The target is nucleoside 2-deoxyribosyltransferase from Variovorax.

Target sequence: MEALAPFHAAHNAGTPRQIFQENMRMLRRADGVIANLAPFRGAEPDAGTVFEVGAAHALGVPVVAYGVGTGSYSDRVRALYGAIADERGVLRDRAGHIIEDWGLPMNLMLACAVPIEDDPVNALRKLKELLATN

Starting nanobody, numbered sequentially along the chain: EVQLLESGGGLVQPGGSLRLSCAASGRLSDFPTMAWFRQAPGKERELVSEILSSGIANYADSVKGRFTISRDNSKNTLYLQMNSLKPEDTAVYYCNALRRLGSLILEYWGQGTLVTVSS

Predicted starting complex, target first:
Amino acid sequence: MEALAPFHAAHNAGTPRQIFQENMRMLRRADGVIANLAPFRGAEPDAGTVFEVGAAHALGVPVVAYGVGTGSYSDRVRALYGAIADERGVLRDRAGHIIEDWGLPMNLMLACAVPIEDDPVNALRKLKELLATN
Amino acid sequence: EVQLLESGGGLVQPGGSLRLSCAASGRLSDFPTMAWFRQAPGKERELVSEILSSGIANYADSVKGRFTISRDNSKNTLYLQMNSLKPEDTAVYYCNALRRLGSLILEYWGQGTLVTVSS
Repeated sequence: MEALAPFHAAHNAGTPRQIFQENMRMLRRADGVIANLAPFRGAEPDAGTVFEVGAAHALGVPVVAYGVGTGSYSDRVRALYGAIADERGVLRDRAGHIIEDWGLPMNLMLACAVPIEDDPVNALRKLKELLATN
Repeated sequence: EVQLLESGGGLVQPGGSLRLSCAASGRLSDFPTMAWFRQAPGKERELVSEILSSGIANYADSVKGRFTISRDNSKNTLYLQMNSLKPEDTAVYYCNALRRLGSLILEYWGQGTLVTVSS
């Protein structure tokens, strides 16, 4: 499964706007997507990837995610940044911001939008199943 | 709007040969894995052959020794050379490619090209 291994494309030719436009064009034309939503620089997946998953979902392009890992989103935030429940049981970080605590593996928008598989091979298998049911 | 475009299908007698082509928009080097699938009437789509960017190819048992997959990166084209064709090879043949886009892997399918093997 060479496509699932790290890929070293050396070319980010063009301006940021051109790169964005090209990426959106390729995404719009895809029949399906698998997406690595592994946490990047913290508890959240890469923001660009999240944007692309949201765009694919809205365009009706099937998406299957992987790389999320086990456990809940709130467990991951607590492990990285600490968390304290307030007097009503609402989980908050040190800055007082509410930590989403639905028992979901990631933010509810992502967790509800796309199926999640353990690894990229299983994600691709699931995607092919979804495309076959057309 | 088509990312993959197949051609080369047709009607051929048993024992004959056909060469399928799949033209990709974009560089083949951006497609680590390309493949041919086929779907016969009333059957599920099945993998026929796949080829990695390294040139390593894999084949379904039913076509080994008769079919050859290849890719020509300079022409952005995937090929399937089909020799010693049999009636059971009758199917719509589909090109499939996976393209990496950062943390995404995009999957593309062609529209298919019909191969009919019959006397």

All structures and binding outcomes described here are computational predictions, and none was measured.

The first mutant, P32I in the binder's CDR1, ranked level with the starting design, which remained the baseline. Proline had rested against target E2 and A3, whereas isoleucine found no lasting partner. Elsewhere, binder E1 picked up target R29. The proline's contacts appeared to be dispensable.

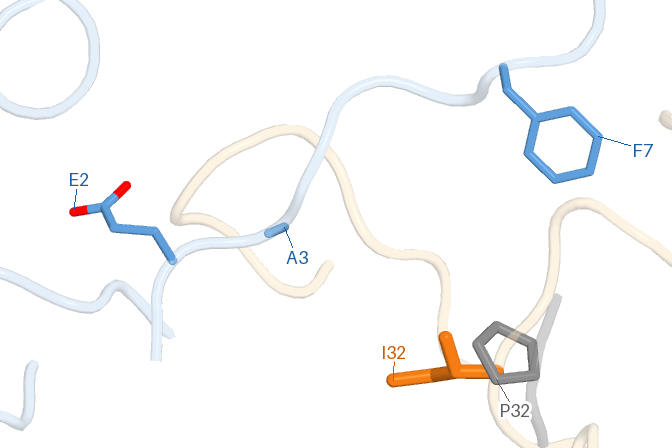
P32I beside target E2, A3 and F7, with the old side chain gray, the new one orange and target residues blue. In every panel, a dashed line is a polar contact in that particular model; the discussion ignores those that don't recur across predictions.

Swapping L101I, L104I and L106I together in CDR3 was strongly disfavored by the calculation. Binder L101 had touched target N23 and M26, L104 had lain against target V33, A35 and E52, and L106 had nestled among target M26, L27, A30 and V33. The mutant could not be placed reliably on the target. Isoleucine is similarly hydrophobic but branches nearer the backbone, so shape probably mattered at one or more of these sites.

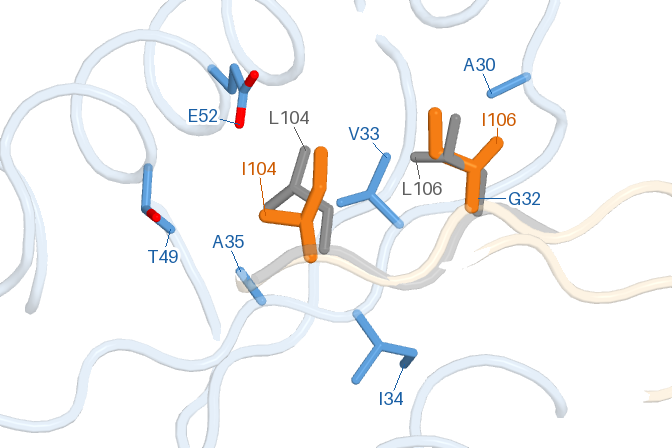
L104I and L106I with target A30, V33, A35 and E52.

S53Y and S54R in CDR2, with L101E in CDR3, ranked far worse. Binder S53 had hydrogen-bonded to target E2, which S54 only grazed, and L101 had covered target N23 and M26. No dependable complex emerged. A charge beside the methionine or crowding near E2 could have been responsible.

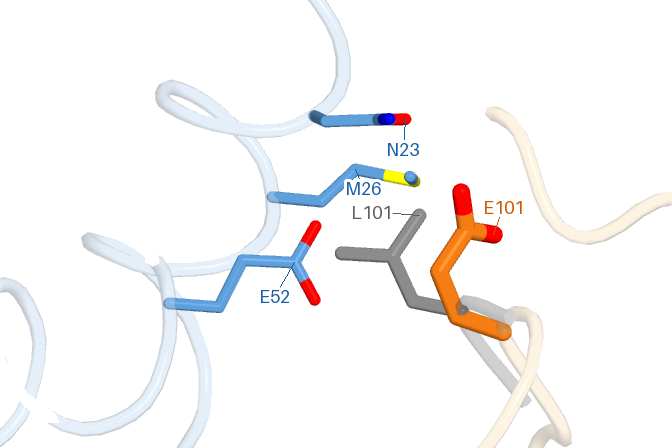
L101E with target N23, M26 and E52.

The CDR1 swap S29D made no appreciable difference. Neither serine nor aspartate held a contact with the target, and binder R100 let go of target F7 at no evident cost.

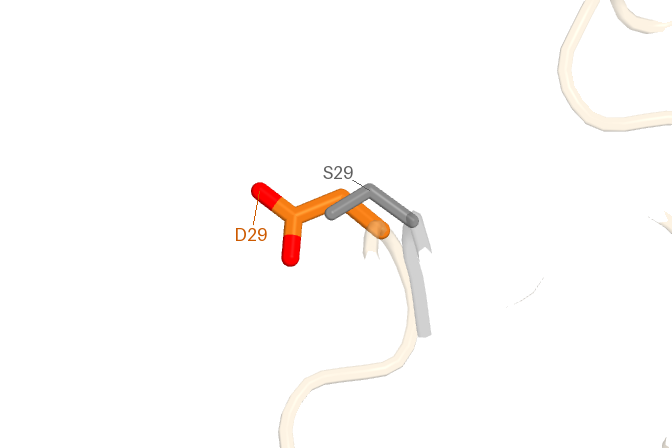
S29D, with no target residue near enough to draw.

R27K in CDR1, combined with S103K and I105R in CDR3, was heavily disfavored by the calculation. Binder R27 had no regular partner, but S103 and I105 had paired backbone to backbone with N36 and I34 of a target strand. The I105 side chain had also leaned on target L4 and I34. Putting arginine into that greasy spot was a plausible cause, though the mutant gave no trustworthy binding geometry to check.

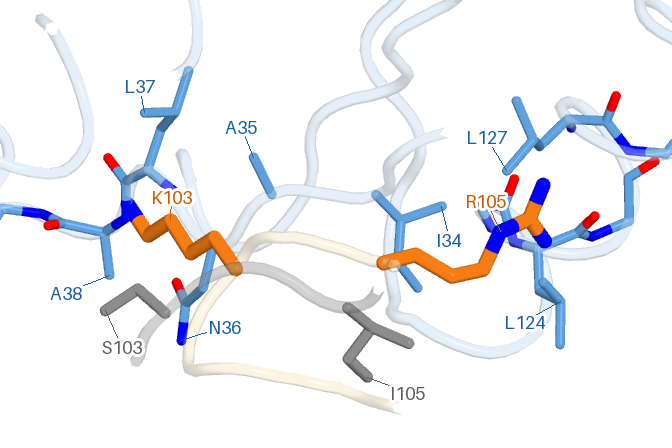
I105R and S103K laid onto the earlier design's pose, near target I34, N36, L124 and L127.

E107M, in CDR3, ranked better and became the baseline. Glutamate had formed a salt bridge with target K128 and touched L127 on the same helix. Methionine lay against both and kept the backbone hydrogen bonds to target D31 and G32. Leucine and the hydrocarbon stem of lysine offer a nonpolar surface, and covering it was apparently worth more than the charge pair.

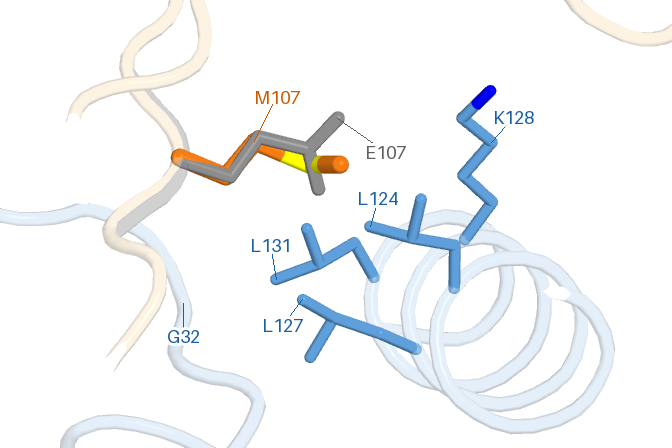
E107M with target G32, L124, L127, K128 and L131.

On this new baseline, P32I left the ranking essentially unchanged and was not kept. Position 32 lost target E2 and A3, binder S53 lost its hydrogen bonds to E2, and binder L98 parted from A3. The target's N-terminal loop seemed to contribute little.

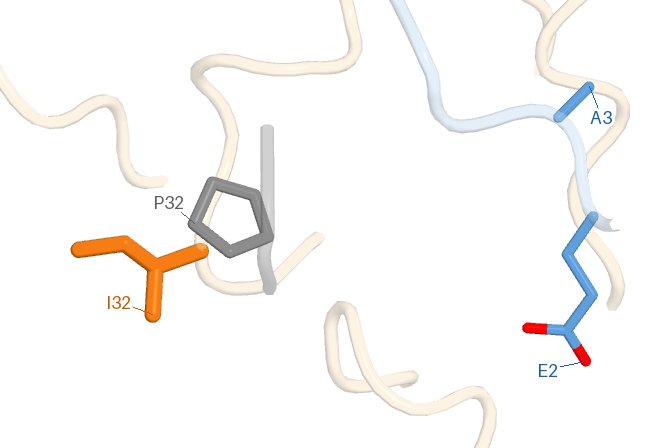
P32I with target E2 and A3.

A mutant carrying S29T in CDR1 plus R99K and S103R in CDR3 was favored, and all three swaps entered the baseline. Binder T29 stayed off the interface, and K99 touched target M26 as arginine had. R103 preserved serine's backbone bond to target N36 and its contact with T49, while reaching farther to lie against F40 and form a salt bridge with D46. That reach was the likeliest source of the gain, but S103R was not tested alone.

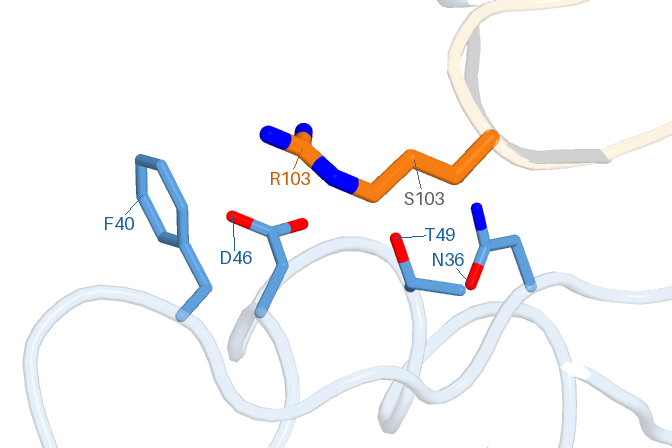
S103R with target N36, F40, D46 and T49.

P32D in CDR1, with R103Q and I105T in CDR3, came out about even, so the baseline stood. Binder Q103 gave up target F40 and D46 but added a hydrogen bond to N36. T105 held target I34 while losing A3 and L4, and binder D32 had no persistent contact. Both CDR3 positions kept their backbone pairing, which may explain the tolerance. The D46 salt bridge was evidently not essential in this combination.

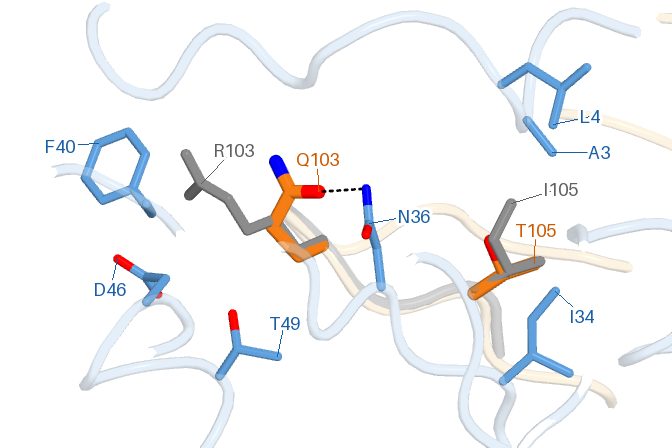
R103Q and I105T with target L4, I34, N36, F40 and D46.

P32I, tried alone on the current baseline, was neither favored nor disfavored and was set aside. As before, position 32 came away from target E2 and A3, and binder S53 and L98 also released that loop.

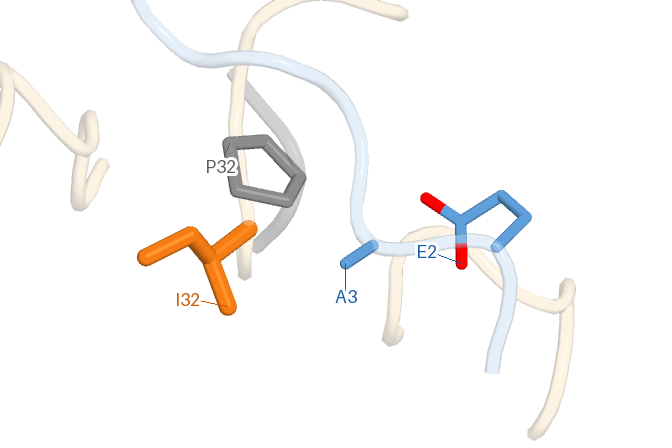
P32I next to target E2 and A3.

Combining T33F in CDR1 with L106K and Y108N in CDR3 ranked much worse. Binder L106 had filled the hydrophobic patch around target L27 and V33, while Y108 had hydrogen-bonded to the backbone of target M26 and covered R29 and A30. The nanobody now sat differently. K106 paired with target D31, N108 had no stable partner, and F33 met target V121, L124, R125 and K128, whereas threonine had only brushed E2 and A3. Losing the CDR3 anchors, or gaining a competing aromatic contact, may have driven the move.

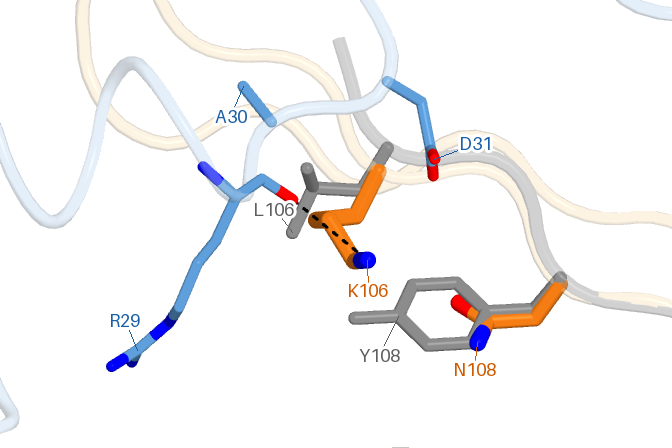
L106K and Y108N with target R29, A30 and D31, the old binder laid onto the new pose.

The CDR1 swaps F31V, P32I and T33L roughly tied with the baseline and were not adopted. Binder position 31 stayed out of contact, I32 retained only target A3, and L33 lost threonine's faint touch on the target. Binder S53 again shed its bonds to target E2 without a net penalty.

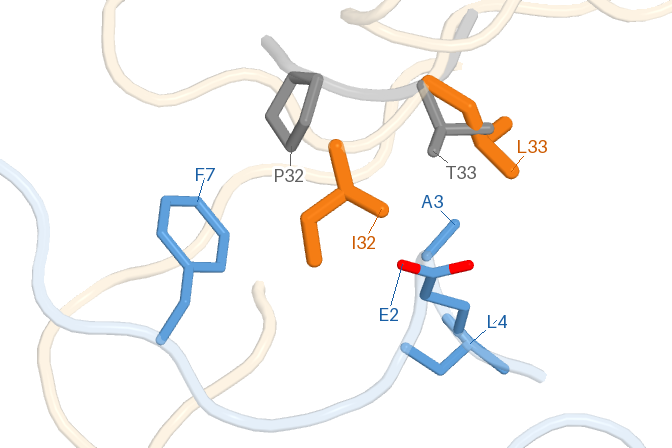
P32I and T33L with target E2, A3, L4 and F7.

L98F, I105F and Y108D, all in CDR3, were disfavored by a wide margin. The binder shifted, with F98 trading target A3 for I34 and L127 while keeping L124. F105 retained its backbone bond to target I34 but lost isoleucine's side-chain packing. D108 gave up tyrosine's contacts and brought a negative charge close to target D31. Repulsion there and crowding by the new rings were both reasonable suspects, and a new salt bridge from binder E50 to target K128 did not compensate.

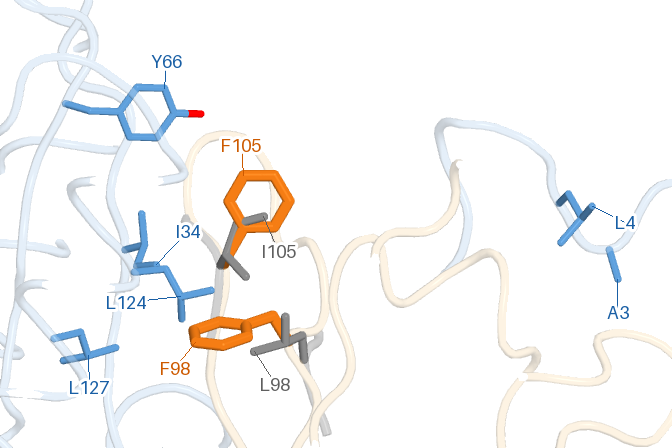
I105F and L98F with target L4, I34, Y66, L124 and L127.

With P32S in CDR1, L52W in CDR2 and L104N in CDR3, the ranking fell sharply. Binder S32 kept target A3, and W52 pressed on E2, which leucine had hardly reached. N104 still sat against target V33 and A35 and gained a hydrogen bond to E52, but that may not have repaid the cost of putting an amide on a nonpolar surface. Binder L98 also lost target L124, and R103 lost its salt bridge to target D46, so the cause could not be pinned to one site.

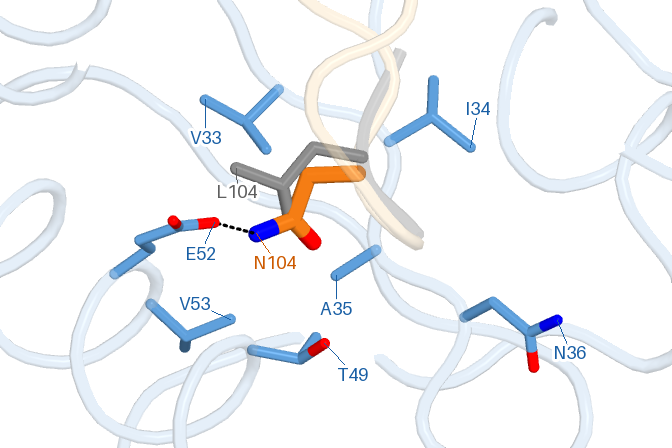
L104N with target V33, A35, T49 and E52.

S53P in CDR2 plus L104K and I105F in CDR3 ranked far below the baseline. Binder P53 exchanged the hydrogen bonds to target E2 for contact with A3. K104 formed a salt bridge with target E52 while lying across V33, A35 and T49, and F105 kept target L4 and I34. These contacts alone did not explain the drop. Burying lysine's charge or accommodating the larger ring may have been costly.

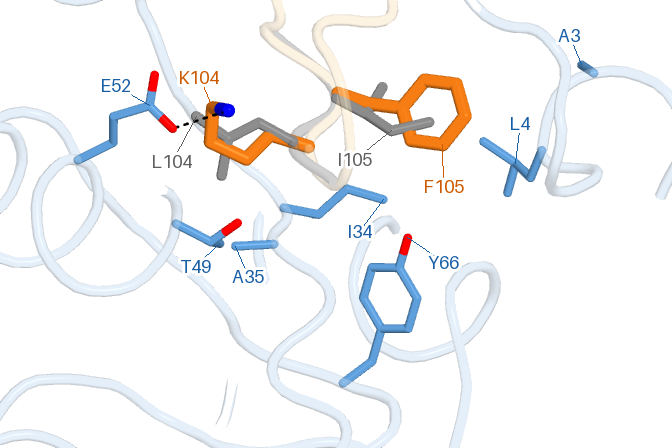
L104K and I105F with target L4, I34, A35, T49 and E52.

F31V and T33L in CDR1, with L52T in CDR2, were favored by the calculation, making this mutant the baseline. Binder L33 now met target M1, while V31 and T52 made no sustained contact. Framework V2 gained target M26, as binder S53 and L98 released target E2 and A3, respectively. F31V and T33L had been neutral alongside P32I, which pointed to L52T or the retained proline as part of the benefit, although the contacts offered no clear mechanism.

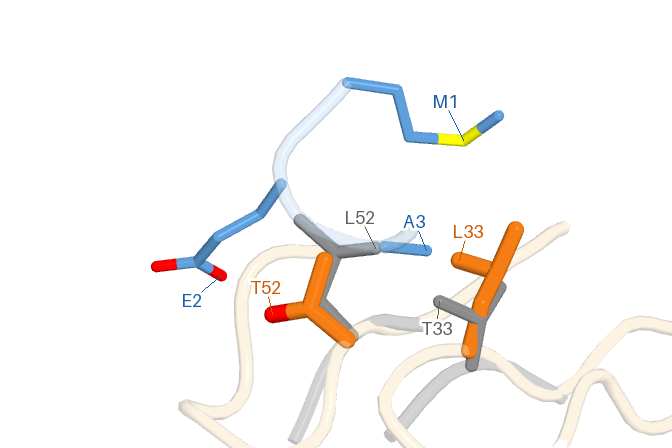
T33L and L52T with target M1, E2 and A3.

That mutant was the best overall, carrying S29T, F31V, T33L, L52T, R99K, S103R and E107M. It ranked far better than the start, and its interface was predicted with confidence.

Final sequence: EVQLLESGGGLVQPGGSLRLSCAASGRLTDVPLMAWFRQAPGKERELVSEITSSGIANYADSVKGRFTISRDNSKNTLYLQMNSLKPEDTAVYYCNALKRLGRLILMYWGQGTLVTVSS

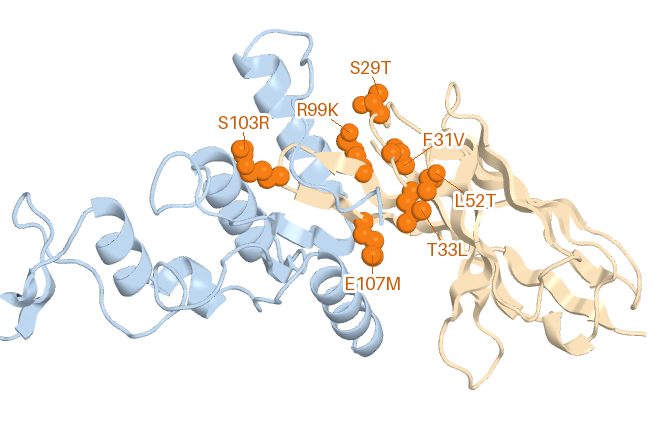
The whole final complex, with the target pale blue, the binder pale orange and side chains that differ from the start as orange spheres.

For this target, the predictions favored a CDR3 that paired its backbone with the target strand from D31 to N36, through binder positions 103, 105 and 107, supported by framework W109 at target D31. The preferred side chains were leucine at 104 against target V33 and A35, leucine at 106 against M26, L27, A30 and V33, and tyrosine at 108 over R29 and A30. Methionine at binder 107, facing target L127 and K128, was the only improvement isolated by a single swap. Arginine at 103 suited target F40 and D46, and isoleucine at 105 suited I34, though glutamine and threonine there were tolerated together. Contacts with the target's N-terminal loop were more negotiable.

The calculation disfavored mutants with isoleucine, asparagine or lysine at binder 104, isoleucine or lysine at 106, arginine or phenylalanine at 105, asparagine or aspartate at 108, and isoleucine or glutamate at 101. Each came with other swaps, so these are warnings about combinations. Across them, new salt bridges and hydrogen bonds never rescued predicted binding once the hydrophobic side chains at the center of CDR3 had been replaced.